# Reshaping a nanobody against a Trichuris cystatin domain-containing protein

The target was a cystatin domain-containing protein from Trichuris, possibly just one domain of it.

Target sequence: MEMLQIIIPILICLPACSDGRIMSMDENSMRLWEMQASNDAAFKLSALMNSSTALKMTKFVNATRNEKFEVMYKFFAQPTVCDDYSDLLTVHVMNNKLCPLDPAKPQIRCRVGCTPSTDIYLAVCKDPTTKRITFRYP

Starting nanobody, numbered sequentially rather than by an antibody scheme: QVQLQESGGGLVQAGGSLRLSCAASGTPFSTYAMGWYRQAPGKERELVAGITRAGITAYADSVKSRFTISRDNAKNTVYLQMNSLKPEDTAVYYCAAVNYYRRGYEYWGQGTQVTVSS

Backbone model:
Amino acid sequence: MEMLQIIIPILICLPACSDGRIMSMDENSMRLWEMQASNDAAFKLSALMNSSTALKMTKFVNATRNEKFEVMYKFFAQPTVCDDYSDLLTVHVMNNKLCPLDPAKPQIRCRVGCTPSTDIYLAVCKDPTTKRITFRYP
Amino acid sequence: QVQLQESGGGLVQAGGSLRLSCAASGTPFSTYAMGWYRQAPGKERELVAGITRAGITAYADSVKSRFTISRDNAKNTVYLQMNSLKPEDTAVYYCAAVNYYRRGYEYWGQGTQVTVSS
């Protein structure tokens, strides 16, 4: 029953979703929101990756959605100098005067699966220097 | 457990000002960072302002210099002063109490409607 319902909405939805009449959000507004959501995901990744400092997105790559309206964000992130980030919000981390990037530390490449409320359910990151791949599941 | 209640929303003409309040009850207010979010019809929720336990503020670029967040720990209240309002600021505004160290401890108010007419 559930598999049939998922298949049917996907088949009917693909043309309608691409038509834009059902989604009714302009493309620039959607892209801006996805970049803002990716900033939140990159910061939330700090605790999930057990980072000593807050992480900040440095480059947005893309976002893809599934049938459950979960979003997979791909982006690059880099540590900042902010070491007590438990008290910060994303707007603090994105402020370059408060939380500048740590130039001594490399970017990492991440894929982060989020619920519509930006709760992370999966993160996969690769350190380009060591080639280490880290998986995190909350 | 924290309970949050927003107030101060309403209808205002472009260029006008509003002051939102968010009263907290339950767990000590001073142990949380506080944020103001907004959600316009058909859009996702956006963080517009944040304030740390120590009072350090930061803002989204879209509201920088026009909005001011502040907190009064003695009254368990966080404020959002909104000046030079634009029709694009029309949204439901939510306050939130957050502690990212424990991930998932976010408490939300019910929201207050702000409508800015041209």

Nothing here was tested at the bench: the structures and all effects on binding are a model's predictions.

## CDR3 and the target's helix

The first step was N99R/Y100L, in the nanobody's CDR3. N99 only grazed the target's S86, while Y100 rested against target residues F43, K44 and L89. The pair outperformed the starting design in silico and became the baseline.

R99 stayed at the fringe of target S86. L100 kept F43 and K44 on the target's helix, traded L89 for A47 and Y85, and formed a backbone-to-backbone hydrogen bond with S86. The smaller leucine may have let CDR3 settle closer, though the two changes were never tested apart.

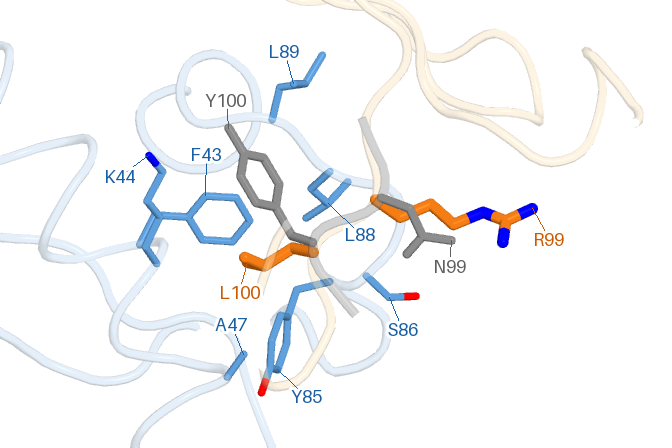
Y100L and N99R near target residues F43, K44, A47, Y85, S86, L88 and L89, with old side chains in gray, new ones in orange and the target's residues in blue. Each close-up shows one of several predicted models, with close polar atoms joined by dashes; the text goes by what most predictions agree on, which may be fewer bonds.

## Around target residues L89 and H92

Next came T57F/V98Q. In CDR2, T57 brushed the target's H92 and L98, and in CDR3, V98 leaned on the target's L89. This variant underperformed in silico and was dropped.

Both new side chains kept their predecessors' contacts, but the nanobody shifted. Its A33 reached target L89, and its R102 moved near the target's similarly charged R136. That repulsion, or a polar glutamine against a leucine, could have been the cost.

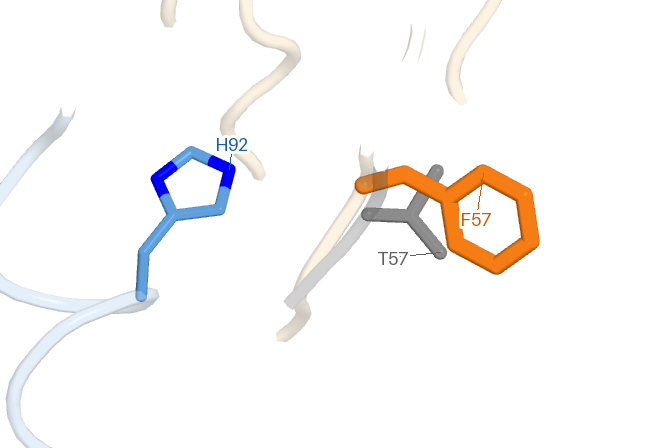
T57F beside the target's H92.

G35L replaced a CDR1 glycine that made only glancing contact with the target's L89. In silico it underperformed the baseline by a wide margin, and the glycine stayed.

The model could no longer place the nanobody with confidence, so there were no new contacts to read. Glycine has only a hydrogen for a side chain, and a leucine probably demanded room that this spot lacked.

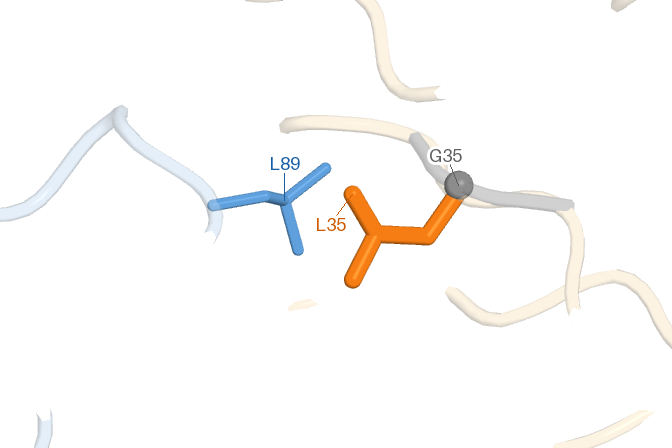
G35L near target L89, with the variant laid onto the baseline's pose.

G50S/I51T altered neighboring residues in CDR2. G50 made a backbone hydrogen bond to the target's H92, and I51 lay at the edge of target L89 and H92. The result was a severe underperformance in silico, and neither change was kept.

Again, no dependable arrangement of the complex emerged. A serine might have crowded the close approach to the target's histidine, or a threonine might have given the loop less hydrophobic support than isoleucine did.

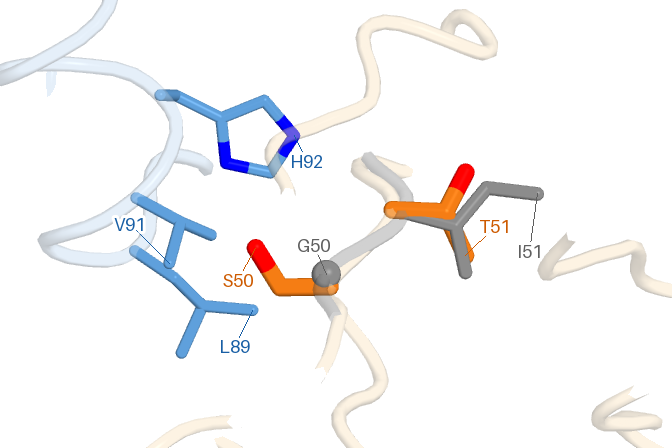
G50S and I51T near target L89, V91 and H92, with the variant laid onto the baseline's pose.

## The tip of CDR3

Y101I/R102N changed residues that had no stable hold on the target in the baseline. The variant ran roughly level in silico, so the baseline stood.

In a shifted pose, I101 lay against target F43 and K44, and N102 against target A47 and L48. Meanwhile the nanobody's L100 lost target F43, K44 and Y85. The loop seems to have exchanged one set of contacts for another with little net gain.

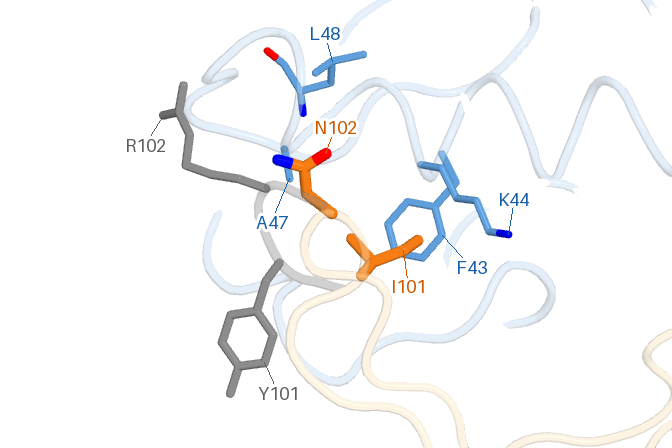
Y101I and R102N near target F43, K44, A47 and L48, with the old binder laid onto the new pose.

Y101G removed the side chain of that same unengaged tyrosine. This design outperformed the baseline in silico and took its place.

G101 itself only skimmed the target's A47, but over in CDR2, R53 gained a salt bridge with the target's D84. Glycine can adopt backbone angles that tyrosine and isoleucine disfavor, so it may have eased the turn of CDR3 and let the nanobody seat differently.

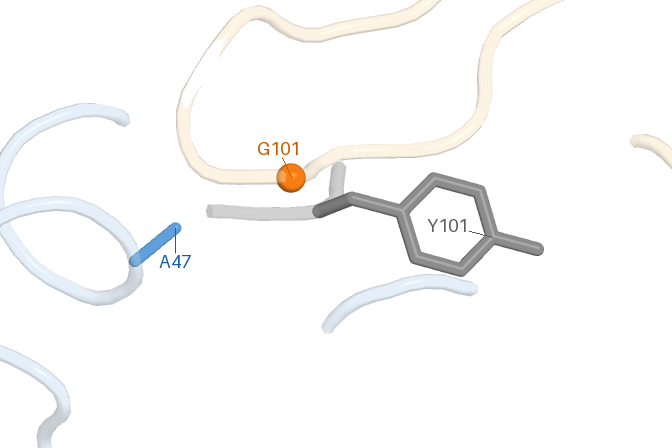
Y101G beside the target's A47.

## The flanks of CDR2 and CDR3

In Y59L/E106R, the CDR2 tyrosine had only slight contact with the target's V91, whereas the CDR3 glutamate formed a salt bridge with the target's K44. The combination underperformed in silico and was set aside.

L59 remained marginal, but R106 now put a positive charge near the target's lysine. The nanobody's L100 also slipped off target K44 and A47, picking up S86. Turning an attraction into a repulsion is the likelier cause, although the tyrosine's loss may have contributed.

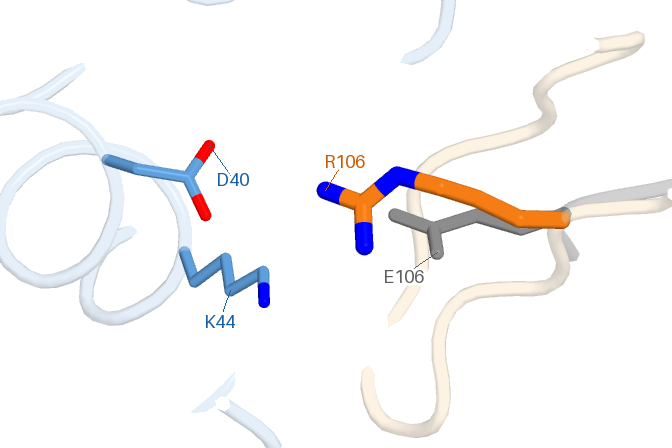
E106R near the target's D40 and K44.

## CDR1 and CDR2 at the target's D87 loop

The next step combined G35A/T52N. G35 sat just within reach of target L89, and T52, in CDR2, nestled against target D87 and H92. The baseline held, as the variant heavily underperformed it in silico.

N52 stayed on target D87 and hydrogen-bonded to its backbone, but let go of H92, while A35 found no lasting partner. As the pose moved, the nanobody lost contacts from A33 to target D87 and from framework L47 to target T90, along with G50's hydrogen bond to H92. It gained others, from A33, I56 and L100 to target L89, H92 and D87 respectively. These apparently did not make up for the disturbed fit.

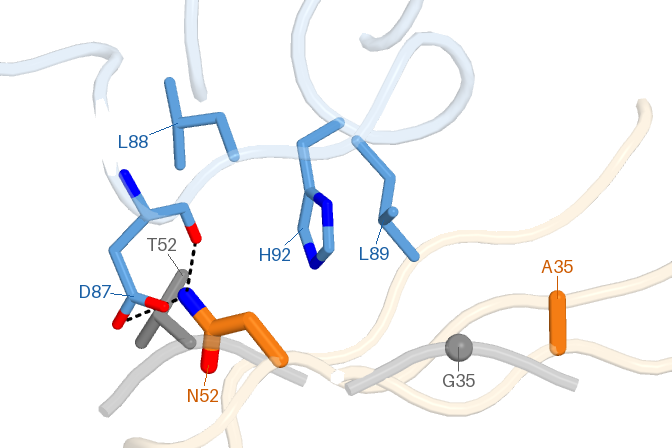
T52N and G35A near target D87, L88, L89 and H92.

A33R put a long, positively charged side chain in CDR1, where alanine had sat against the target's acidic D87. It underperformed drastically in silico and went no further.

The prediction gave no trustworthy pose. Although the charges were complementary, the arginine was probably too large for a place where a methyl group already reached the target.

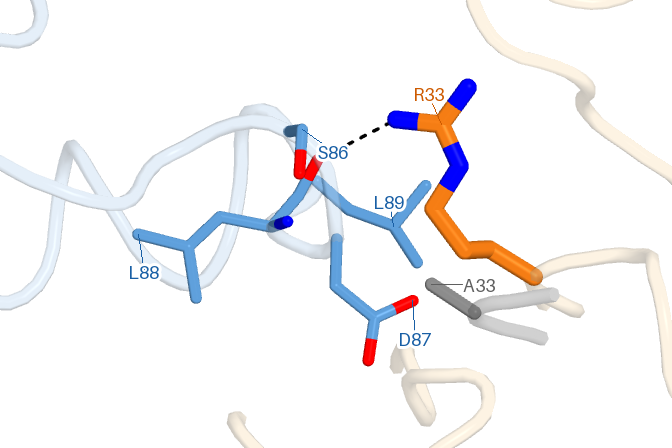
A33R near target S86, D87, L88 and L89.

P28I/A33P moved a proline within CDR1. P28 had no regular contact with the target, and A33 was still resting on target D87. In silico, this pair outperformed the baseline, and both changes were carried forward.

I28 stayed clear of the target, while P33 lay against both D87 and L89 on its loop. The nanobody's R99 settled onto target S86. Some contacts disappeared: R53's salt bridge to target D84, V98's contact with target L89, and L100's backbone hydrogen bond to target S86. Proline's compact, rigid ring may suit this spot, but removing the proline at 28 could also have helped.

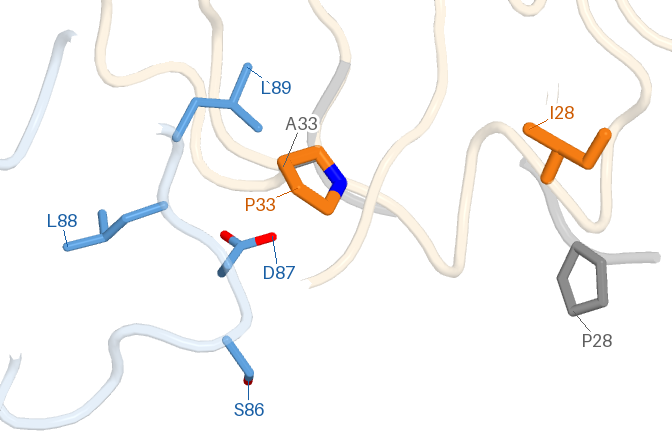
A33P and P28I, with target residues S86, D87, L88 and L89.

Y32T/G35A changed CDR1 on both sides of the new proline. Y32 lightly touched target D87, as G35 did target L89. The variant underperformed in silico, leaving the baseline unchanged.

T32 and A35 kept those faint contacts, but the pose shifted and the nanobody's L47 came away from target L89. Even a methyl group at 35 may have been enough to nudge the surfaces apart, though the threonine could share the blame.

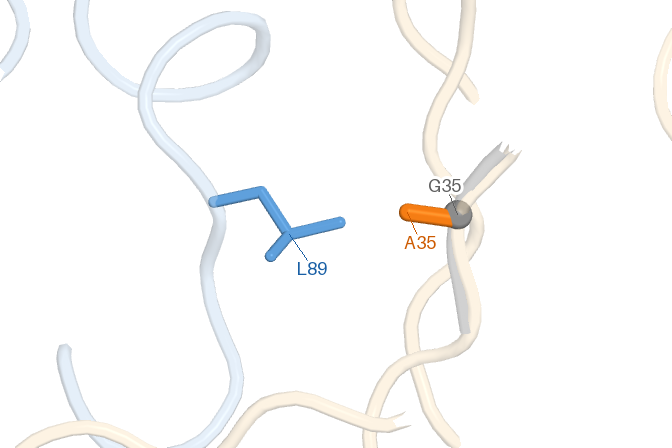
G35A near target L89, with the old binder laid onto the new pose.

## CDR2 and CDR3 together

With I51D/R102Y, the residues replaced were an isoleucine on the outskirts of target H92 and an arginine with no consistent target contact. This step underperformed in silico and was not retained.

D51 only grazed target L89 and H92, Y102 remained unengaged, and the nanobody's T52 gained a contact with target L88. These contacts do not explain the decline. Position 51 usually points into a nanobody's core, where a charge would be costly.

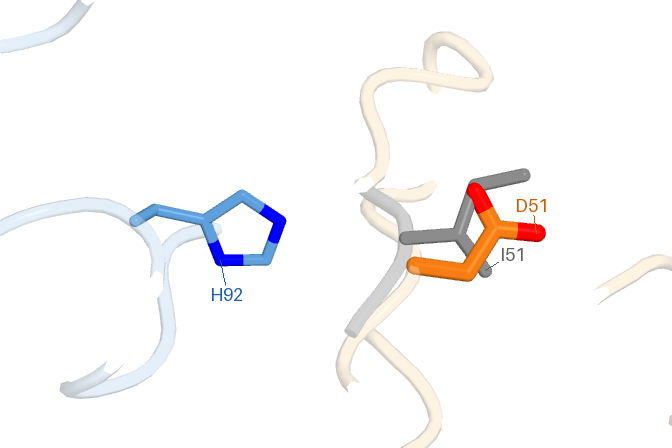
I51D beside the target's H92.

T52H/L100M involved both ends of the contact patch: T52 lay against target D87 and H92, and L100 against target F43 and K44. A large underperformance in silico followed, and both changes were discarded.

In the altered pose, M100 added target A47, Y85 and S86, including a backbone hydrogen bond with S86, and the nanobody's R99 formed a salt bridge with target D87. But H52 lost target H92, and the neighboring R53 lost its packing and backbone hydrogen bond with D87. As with asparagine, a larger residue at 52 may have dislodged CDR2, outweighing the gains in CDR3.

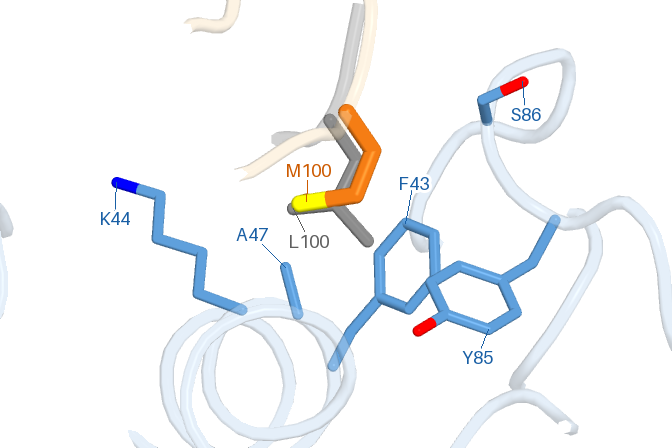
L100M near target F43, K44, A47, Y85 and S86, with the old binder laid onto the new pose.

## Across the target's surface from D87 to L98

P33T/T57P followed. P33 was in contact with target D87 and L89, while T57 skirted target H92 and L98. The baseline stayed, because the pair underperformed it in silico.

T33 hydrogen-bonded to target D87, including its backbone, and kept L89, while P57 remained peripheral. The pose shifted, bringing the nanobody's V98 onto target L89 and its R102 into a hydrogen bond with the backbone of target A47. Its L47 lost target T90, and its R99 lost target S86. The new hydrogen bonds may have been worth less than the old fit, or proline may have strained the backbone at 57.

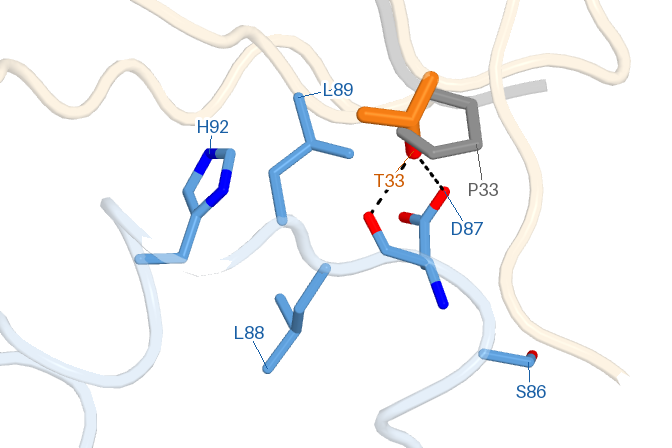
P33T near target S86, D87, L88, L89 and H92.

G35R/Y59F replaced residues that scarcely met the target, the glycine at L89 and the tyrosine at V91. In silico the variant underperformed sharply, and it was abandoned.

No reliable pose was found. Y59F removes only a hydroxyl, so the arginine is the stronger suspect, particularly since leucine alone at 35 had a similar effect.

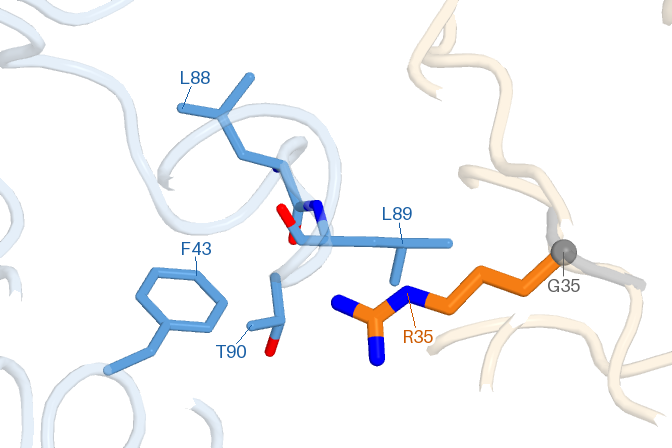
G35R near target F43, L88, L89 and T90, with the variant laid onto the baseline's pose.

T57A trimmed the CDR2 threonine that bordered target H92 and L98. It about matched the baseline in silico and was not adopted.

A57 had the same faint contacts, which suggests that the threonine's hydroxyl and branching contributed little.

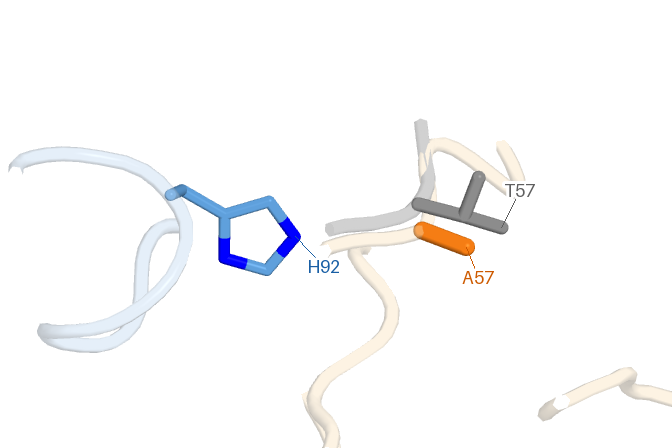
T57A beside the target's H92.

## The resulting interface

The best design carried P28I/A33P/N99R/Y100L/Y101G. It far outperformed the starting nanobody in silico, and its interface was predicted with confidence.

Final sequence: QVQLQESGGGLVQAGGSLRLSCAASGTIFSTYPMGWYRQAPGKERELVAGITRAGITAYADSVKSRFTISRDNAKNTVYLQMNSLKPEDTAVYYCAAVRLGRRGYEYWGQGTQVTVSS

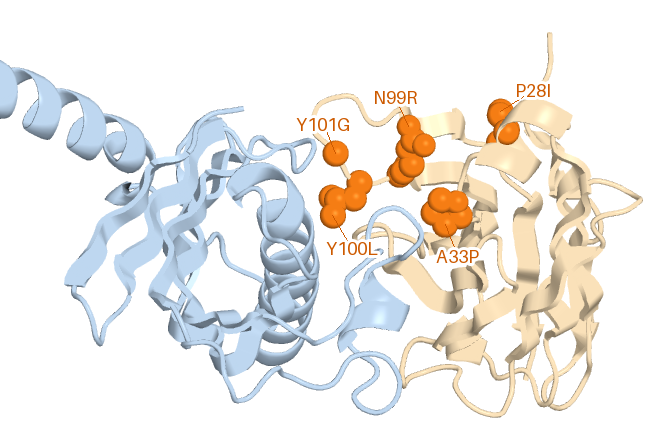
The whole final complex, with the target in pale blue, the nanobody in pale orange and the side chains that differ from the start as orange spheres.

## What this target wants from a binder

The predictions favor a close fit along the target's S86 to H92 stretch. At target D87, that means a compact residue at binder position 33, with proline in the best design, alongside T52 and an R53 that supplies both a salt bridge and a backbone hydrogen bond. The binder's L47 covers target L89, T90 and V91, and A58 meets V91 and H92. Binder I56 hydrogen-bonds through the backbone to target H92 and rests on L98, while framework E44 lies against target W33.

In CDR3, the favored combination is arginine at 99 against target S86, a medium-sized hydrophobic leucine at 100 against target F43 and K44, and a flexible glycine at 101. Glutamate at 106 looks preferable to arginine, though in the final model it sat near the target's similarly charged D119 and no longer bridged to K44.

The predictions argue against any side chain at 35 and against arginine at 33. Less firmly, since these changes came in pairs, they disfavor larger residues at 52, polar ones at 51 and 98, and replacing G50. Position 57 tolerated alanine. Overall, new hydrogen bonds and added contacts did not improve predicted binding when they came at the expense of the fit around target D87 to H92.